Designing a nanobody against a Paenibacillaceae phage protein

The target is a phage protein from Paenibacillaceae, or possibly one domain of it: MSDFTVIFTDDTELAEHEAVNKGYRNDVFVKIQEDYYNLKVYDIVRLKQDFESEVEAYGYYSVEPNLVLVTEVSTDNVMKIIAQLYEDGYFHHLKPVDKKIFDLV

The starting binder is a 123-residue nanobody: QVQLVESGGGLAKPGGSLRLSCVATGTLYSGGDMGWYRQAPGKDRELVAEINHRGRTKYADSVKGRFTISRDDAKNAVYLQMSDLKSEDTAVYYCNIKDFSVPGGEGTTTDYWGQGTRVTVSS

Predicted starting complex, target first:
């Protein structure tokens, strides 16, 4: 039995539609026991745009440890990927977020 | 559709300050890039400041250290704090939001523009 909960702070159909269309969302949290982990989920097309834009402006793109690259930023796909990440021990290597930030949701 | 409403322009003296605001209506743009451009009479429109969805900023050399861009994604708003104003800052200032779309396997960018707010700096 999986002991994790997936939370989207904006779980509306509009937010999902925009996430798929823009290839990005950062309102994804995974609760494991008492800890919360944030994910920044990208479609490869969006990540390429951000990479090119930031390299042009700053000379580099800094990849954060909680960046997850998926084929589509849909709710169903993100849920499936998180289950796989959990089984693979991914969250053991990630730093949990400050609970004060989450409590505002 | 998306509408951008600018405010905060007006008259200022050299060395003064103004704060421009731009609020988007219609859709959420937390994943979009936001910026300010300006156009002086007889000149081309130029970038003043830009802030991407990760919060990183870019400024025109002529305004570095004097202007600060910021965004409030909860309000779909972008701001330009202008300080130490100079006569060469006189222009119509335009808010811009760049919306990126990924469907079809290629990225496309749609630009949305405000109608502009006038800033005049004169002694």
């Amino acid at each position: 039995m999986s002991d994790f909960t997936v939370i989207f702070t904006d779980d509306t159909e509009l937010a999902e539609h925009e996430a798929v269309n823009k290839g990005y969302r950062n309102d994804v949290f995974v609760k494991i026991q008492e800890d919360y982990y944030n994910l920044k989920v990208y479609d490869i097309v969006r990540l390429k745009q951000d990479f090119e834009s930031e390299v042009e402006a700053y000379g580099y793109y800094s990849v954060e440890p909680n960046l997850v690259l998926v084929t589509e930023v849909s709710t169903d796909n993100v849920m499936k990927i998180i289950a796989q990440l959990y089984e693979d021990g991914y969250f053991h290597h990630l730093k949990p977020v400050d609970k004060k930030i989450f409590d505002l949701v | 559709q998306v509408q951008l409403v600018e405010s905060g322009g007006g008259l200022a003296k050299p060395g003064g300050s103004l704060r421009l605001s731009c609020v988007a209506t219609g859709t959420l743009y937390s994943g979009g890039d936001m910026g300010w451009y300006r156009q002086a009479p007889g000149k081309d429109r130029e970038l003043v400041a830009e802030i991407n969805h990760r919060g990183r900023t870019k400024y025109a050399d002529s305004v570095k250290g004097r202007f600060t861009i910021s965004r409030d994604d909860a309000k779909n708003a972008v701001y330009l704090q202008m300080s130490d104003l100079k006569s060469e800052d006189t222009a119509v200032y335009y808010c811009n939001i760049k919306d990126f779309s990924v469907p079809g396997g290629e990225g496309t960018t749609t630009d949305y523009w405000g109608q502009g707010t006038r800033v005049t700096v004169s002694s």

The target site spans helices, loops and a strand. It mixes acidic residues (E18, D50, E54, E64), basic ones (K22, R46) and tyrosines (Y24, Y42, Y58, Y60, Y61). Numbering is sequential along each chain and follows no antibody scheme.

All structures and binding effects here are computed, and none has been tested experimentally. Each trial alters the template, meaning the best design so far, and is compared with it.

Is the nanobody a worse binder after R to I at position 56 and T to A at position 109?

Result: Yes, it is predicted to bind worse. In CDR2, isoleucine still rests against target Y58 but loses arginine's salt bridge to target E54 and hydrogen bond to Y60. In CDR3, alanine drops a hydrogen bond to target Q49. Either loss could matter.

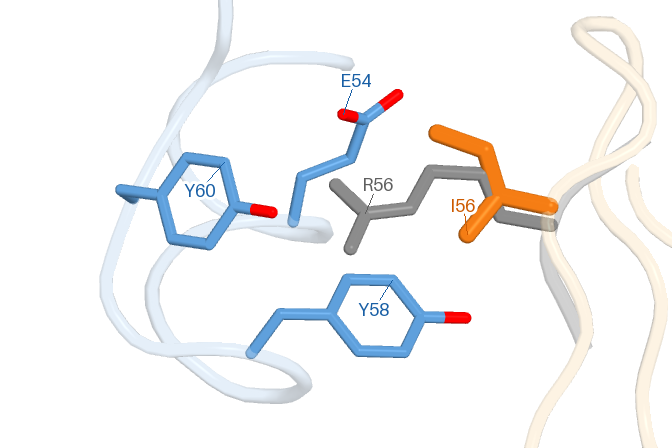
R to I at position 56 near target E54, Y58 and Y60, with the old side chain gray, the new one orange and target residues blue. Here and below, any dashes link polar atoms that lie close in one sampled model; some don't hold up in repeat predictions, and the text doesn't count them.

What happens to binding with L to E at position 28?

Result: It likely stays put, and the template stands. This CDR1 leucine only grazes target K22. Glutamate lies against target L14 and makes a backbone hydrogen bond to E18, with no evident net benefit.

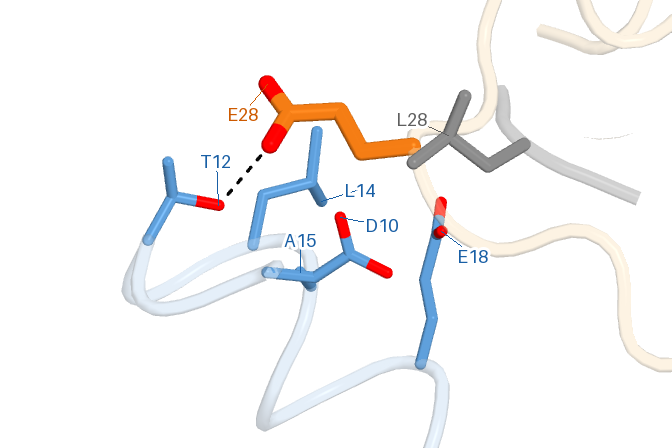
L to E at position 28 near target L14 and E18.

Are R to N at position 56 and F to H at position 100 tolerated without loss of affinity?

Result: No, predicted affinity falls. Asparagine loses arginine's links to target E54 and Y60, while histidine in CDR3 keeps contact with target R46 and Q49 but not V45. The two effects cannot be separated.

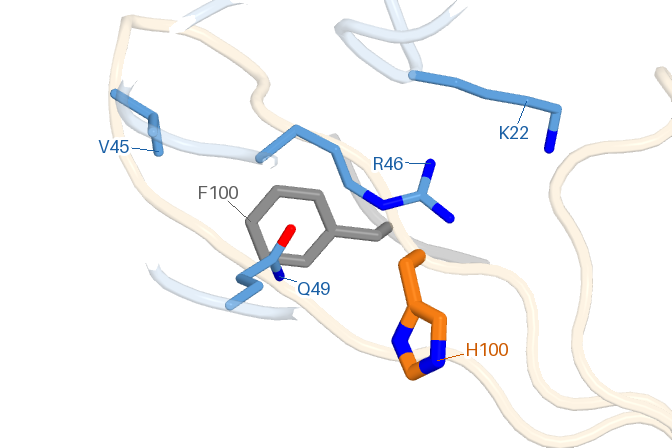
F to H at position 100 near target V45, R46 and Q49.

What is F to L at position 100 likely to do to binding?

Result: Diminish it greatly, by prediction. Phenylalanine lies against target V45, R46 and Q49, whereas the variant cannot be placed reliably. This suggests that the broad aromatic ring supplies a fit that hydrophobicity alone does not.

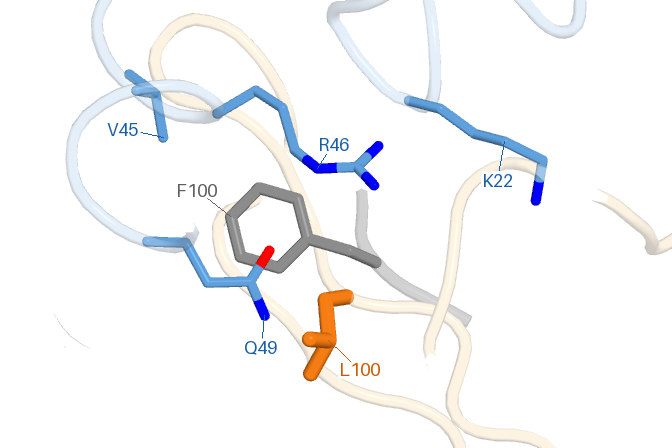
F to L at position 100, overlaid on the template's pose, near target V45, R46 and Q49.

Does the variant with P to A at position 103 still hold onto the target as well?

Result: Yes, and even better in the model, so it becomes the template. Proline in CDR3 presses on target N21, which alanine only brushes, and binder L28 gains contact with target L14. Removing the rigid proline may let the loop settle more comfortably.

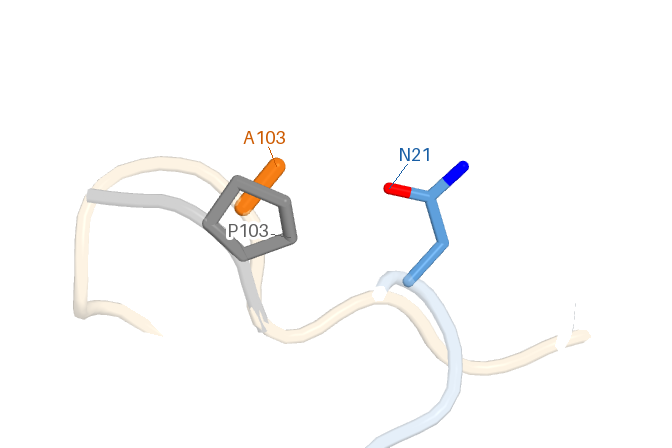
P to A at position 103 near target N21.

Is this template a worse binder after L to E at position 28?

Result: No, it is predicted to bind about the same, and leucine stays. Glutamate trades contact with target L14 for a backbone hydrogen bond to E18. Its charge sits near target D10, which may offset any gain.

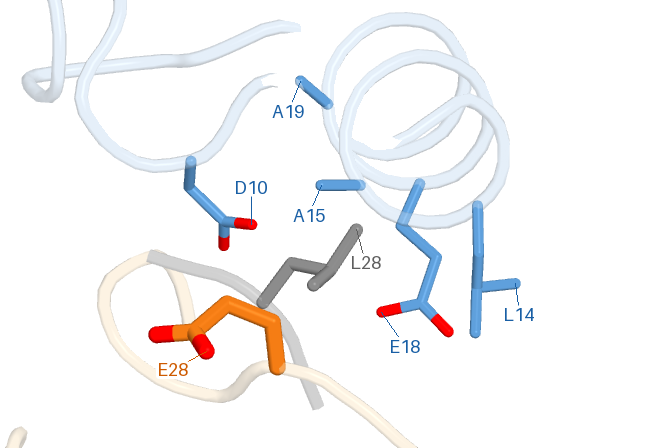
L to E at position 28 near target D10, L14 and E18.

What happens to binding with L to D at position 28 and D to P at position 33?

Result: It is predicted to go up, and both substitutions join the template. Aspartate gives up target L14 for a salt bridge and backbone hydrogen bond to K22, despite the like charge of nearby E18. Proline just reaches target S53, where the old aspartate had no steady contact. The new charge pair plausibly helps, but so might a stiffer CDR1.

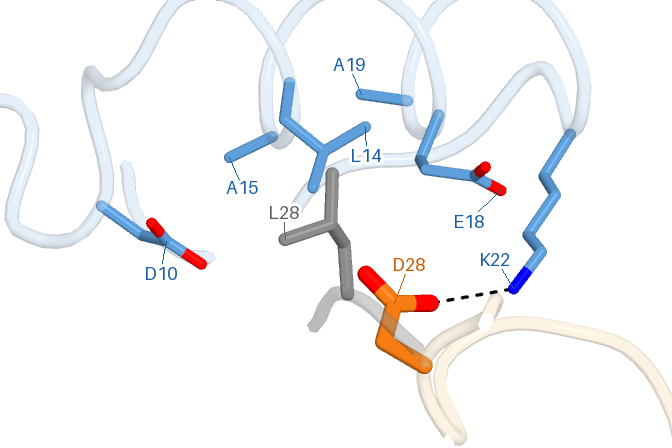
L to D at position 28 near target L14, E18 and K22.

Are R to H at position 54 and F to E at position 100 tolerated without loss of affinity?

Result: No, predicted affinity drops sharply, and no dependable pose emerges. The substitutions remove both the arginine that pairs with target E54 and E64 and the ring lying against target R46, Q49 and S53. Either could account for the drop.

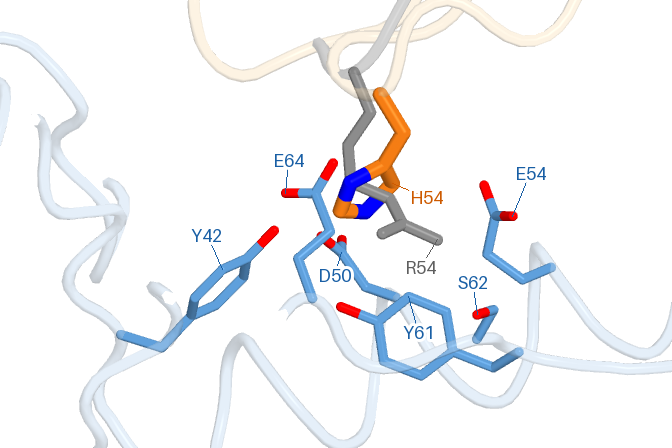
R to H at position 54 near target E54, Y61 and E64.

What is R to W at position 56 likely to do to binding?

Result: It is expected to diminish it. Tryptophan sits against target Y58 and Y60 but cannot form arginine's salt bridge to E54, and binder D99 loses its bridge to target K22. Extra aromatic contact apparently does not replace the charge.

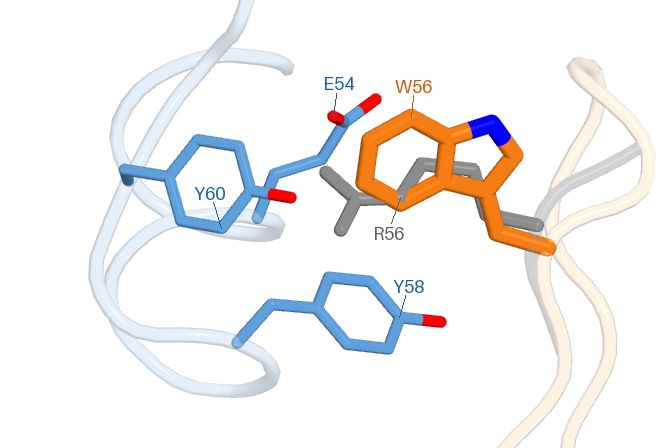
R to W at position 56 near target E54, Y58 and Y60.

Does the variant with H to R at position 53 still hold on as well?

Result: No, it is predicted to hold on far less well. This CDR2 histidine hydrogen bonds to target Y42, R46 and D50. Arginine gains a salt bridge to D50 but brings positive charge close to R46, so repulsion or bulk may outweigh the gain.

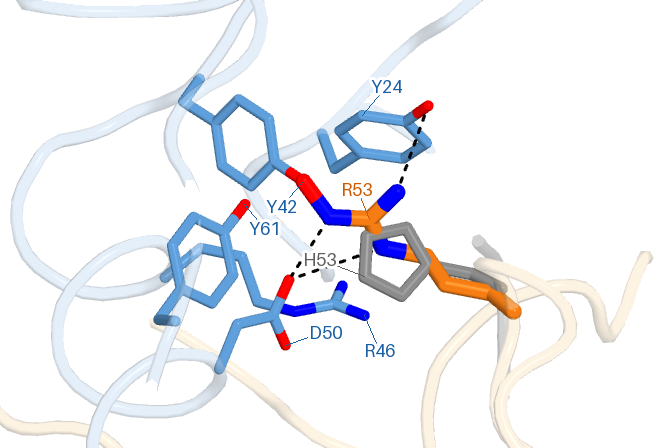
H to R at position 53 near target Y24, Y42, R46 and D50.

Is the nanobody a worse binder after G to E at position 31?

Result: Yes, modelled binding is worse. The CDR1 backbone keeps its hydrogen bond to target R46, and glutamate adds contact with target K22 and Y24. However, binder S30, H53 and F100 each lose a contact, suggesting that the side chain unsettles its surroundings.

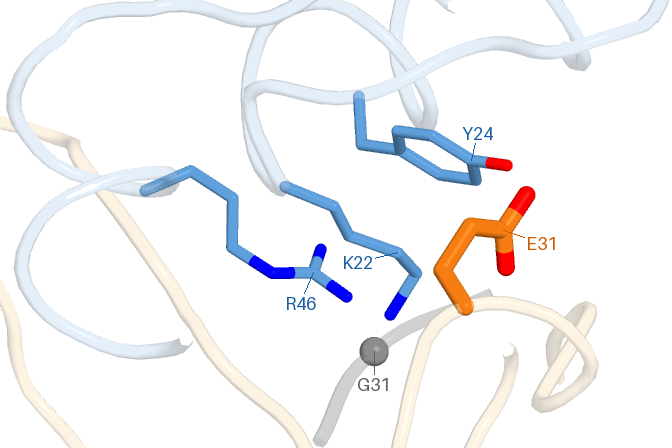
G to E at position 31 near target K22, Y24 and R46.

What happens to binding with R to L at position 54 and T to L at position 57?

Result: It is predicted to fall steeply, and the variant's placement is uncertain. Leucine cannot reproduce arginine's salt bridges to target E54 and E64. Threonine only skims target Y58, so position 54 is the likelier cause, though it is not isolated here.

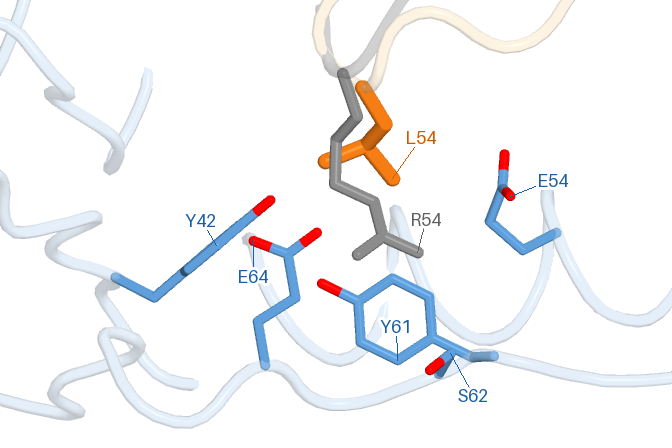
R to L at position 54 near target E54, Y61 and E64.

Are Y to L at position 29 and S to Q at position 101 tolerated without loss of affinity?

Result: Yes, predicted affinity even improves, and both enter the template. Position 29 has no steady target contact before or after. Glutamine exchanges serine's hydrogen bond to the backbone of target N21 for glancing contact with N21, K22 and Q49. These contacts do not explain the gain.

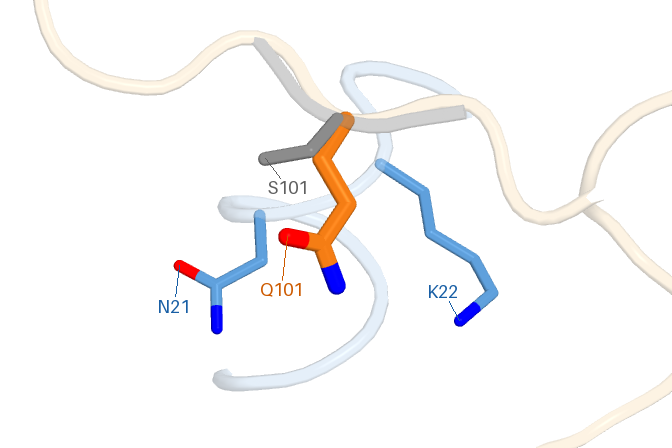
S to Q at position 101 near target N21 and K22.

What are G to Q at position 31 and T to S at position 57 likely to do to binding?

Result: They are expected to diminish it greatly. Glutamine keeps the backbone bond to target R46 and adds contact with Y24, while serine, like threonine, hardly meets target Y58. Binder R56 loses its hydrogen bond to target Y60. A preference for glycine at 31 would fit, though serine may contribute.

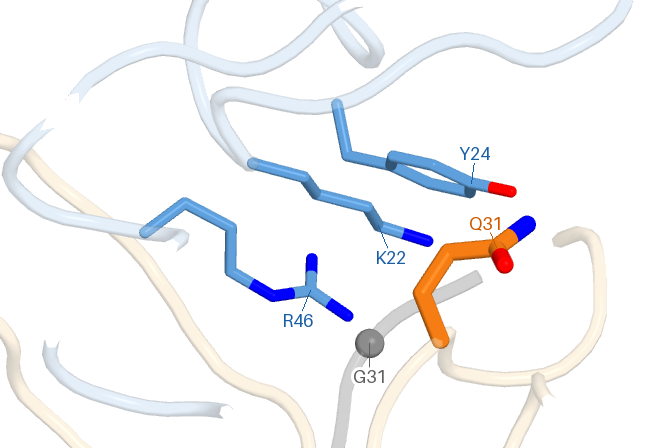
G to Q at position 31 near target K22, Y24 and R46.

Does the variant with H to N at position 53 and R to N at position 54 still hold on as well?

Result: No, its predicted hold is far weaker. Position 53 loses its hydrogen bonds to target Y42 and D50. Position 54 swaps its salt bridges to target E54 and E64 for a hydrogen bond to K40. Small, neutral side chains seem a poor replacement for this pair.

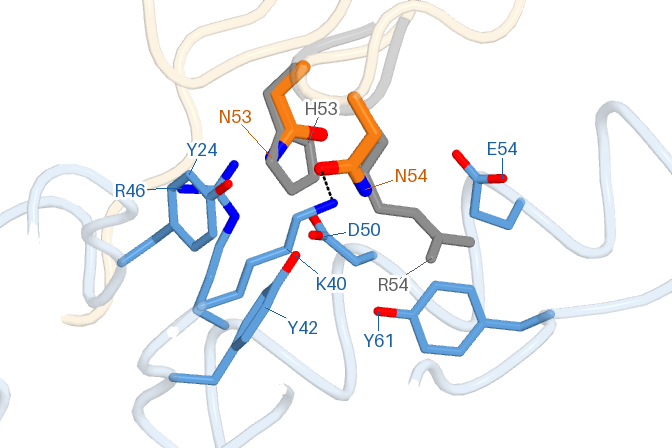
H to N at position 53 and R to N at position 54 near target K40, Y42, D50 and E54.

Is the nanobody a worse binder after R to Y at position 56 and F to M at position 100?

Result: Yes, it is predicted to bind far worse. Tyrosine keeps target Y58 but loses E54 and Y60, while methionine keeps target R46 and Q49 but loses S53. The missing charge and missing ring may both count.

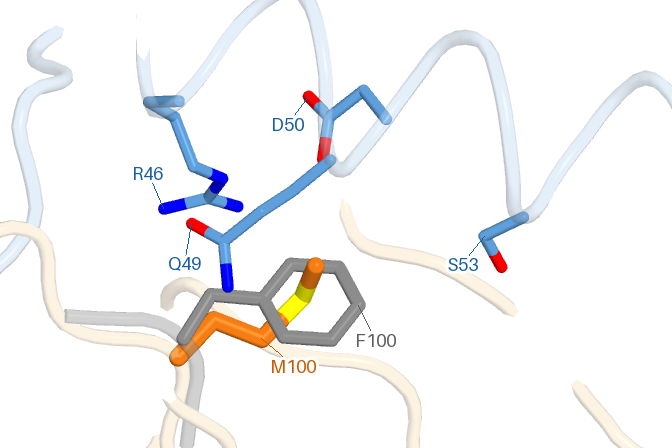
F to M at position 100 near target R46, Q49 and S53.

What happens to binding with R to E at position 54?

Result: It goes down sharply in the model. Glutamate finds a salt bridge with target K40 but abandons arginine's contacts with target E54, Y61, S62 and E64. That acidic patch appears to need a positive partner.

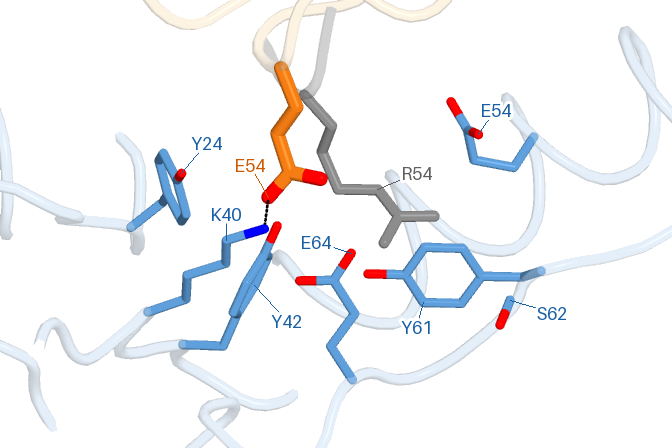
R to E at position 54 near target K40, E54, Y61 and E64.

The best design carries L to D at position 28, Y to L at 29, D to P at 33, S to Q at 101 and P to A at 103. It is predicted to bind far better than the starting nanobody: QVQLVESGGGLAKPGGSLRLSCVATGTDLSGGPMGWYRQAPGKDRELVAEINHRGRTKYADSVKGRFTISRDDAKNAVYLQMSDLKSEDTAVYYCNIKDFQVAGGEGTTTDYWGQGTRVTVSS

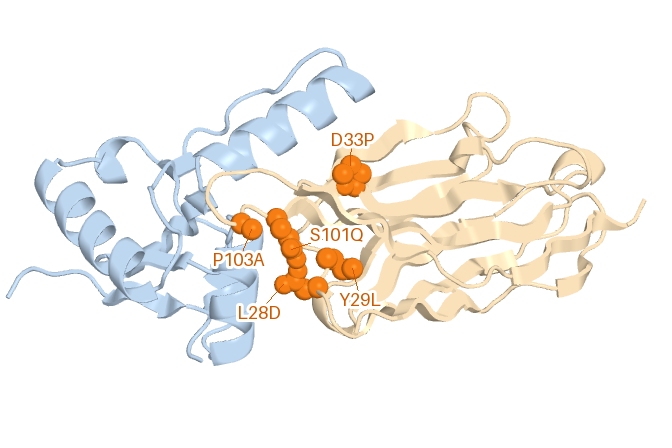
The final complex, with the target pale blue, the binder pale orange and side chains that differ from the start as orange spheres.

The predictions favor a binder anchored by CDR2, with arginines at 54 and 56 facing the target's glutamates and tyrosines, and histidine at 53 bonding to target Y42 and D50. In CDR3 they favor phenylalanine at 100 and alanine over proline at 103. Binder V102, nestled among target K22, V45 and R46, and binder D99, paired with K22, also carry the interface, though neither is varied. In CDR1 they favor glycine at 31. Aspartate at 28 beside target K22 is supported only together with proline at 33, and leucine at 29 only with glutamine at 101.

They argue against removing either arginine's charge, placing arginine at 53 beside target R46, adding a long side chain at 31 or replacing the phenylalanine, even when the substitution offers a new contact.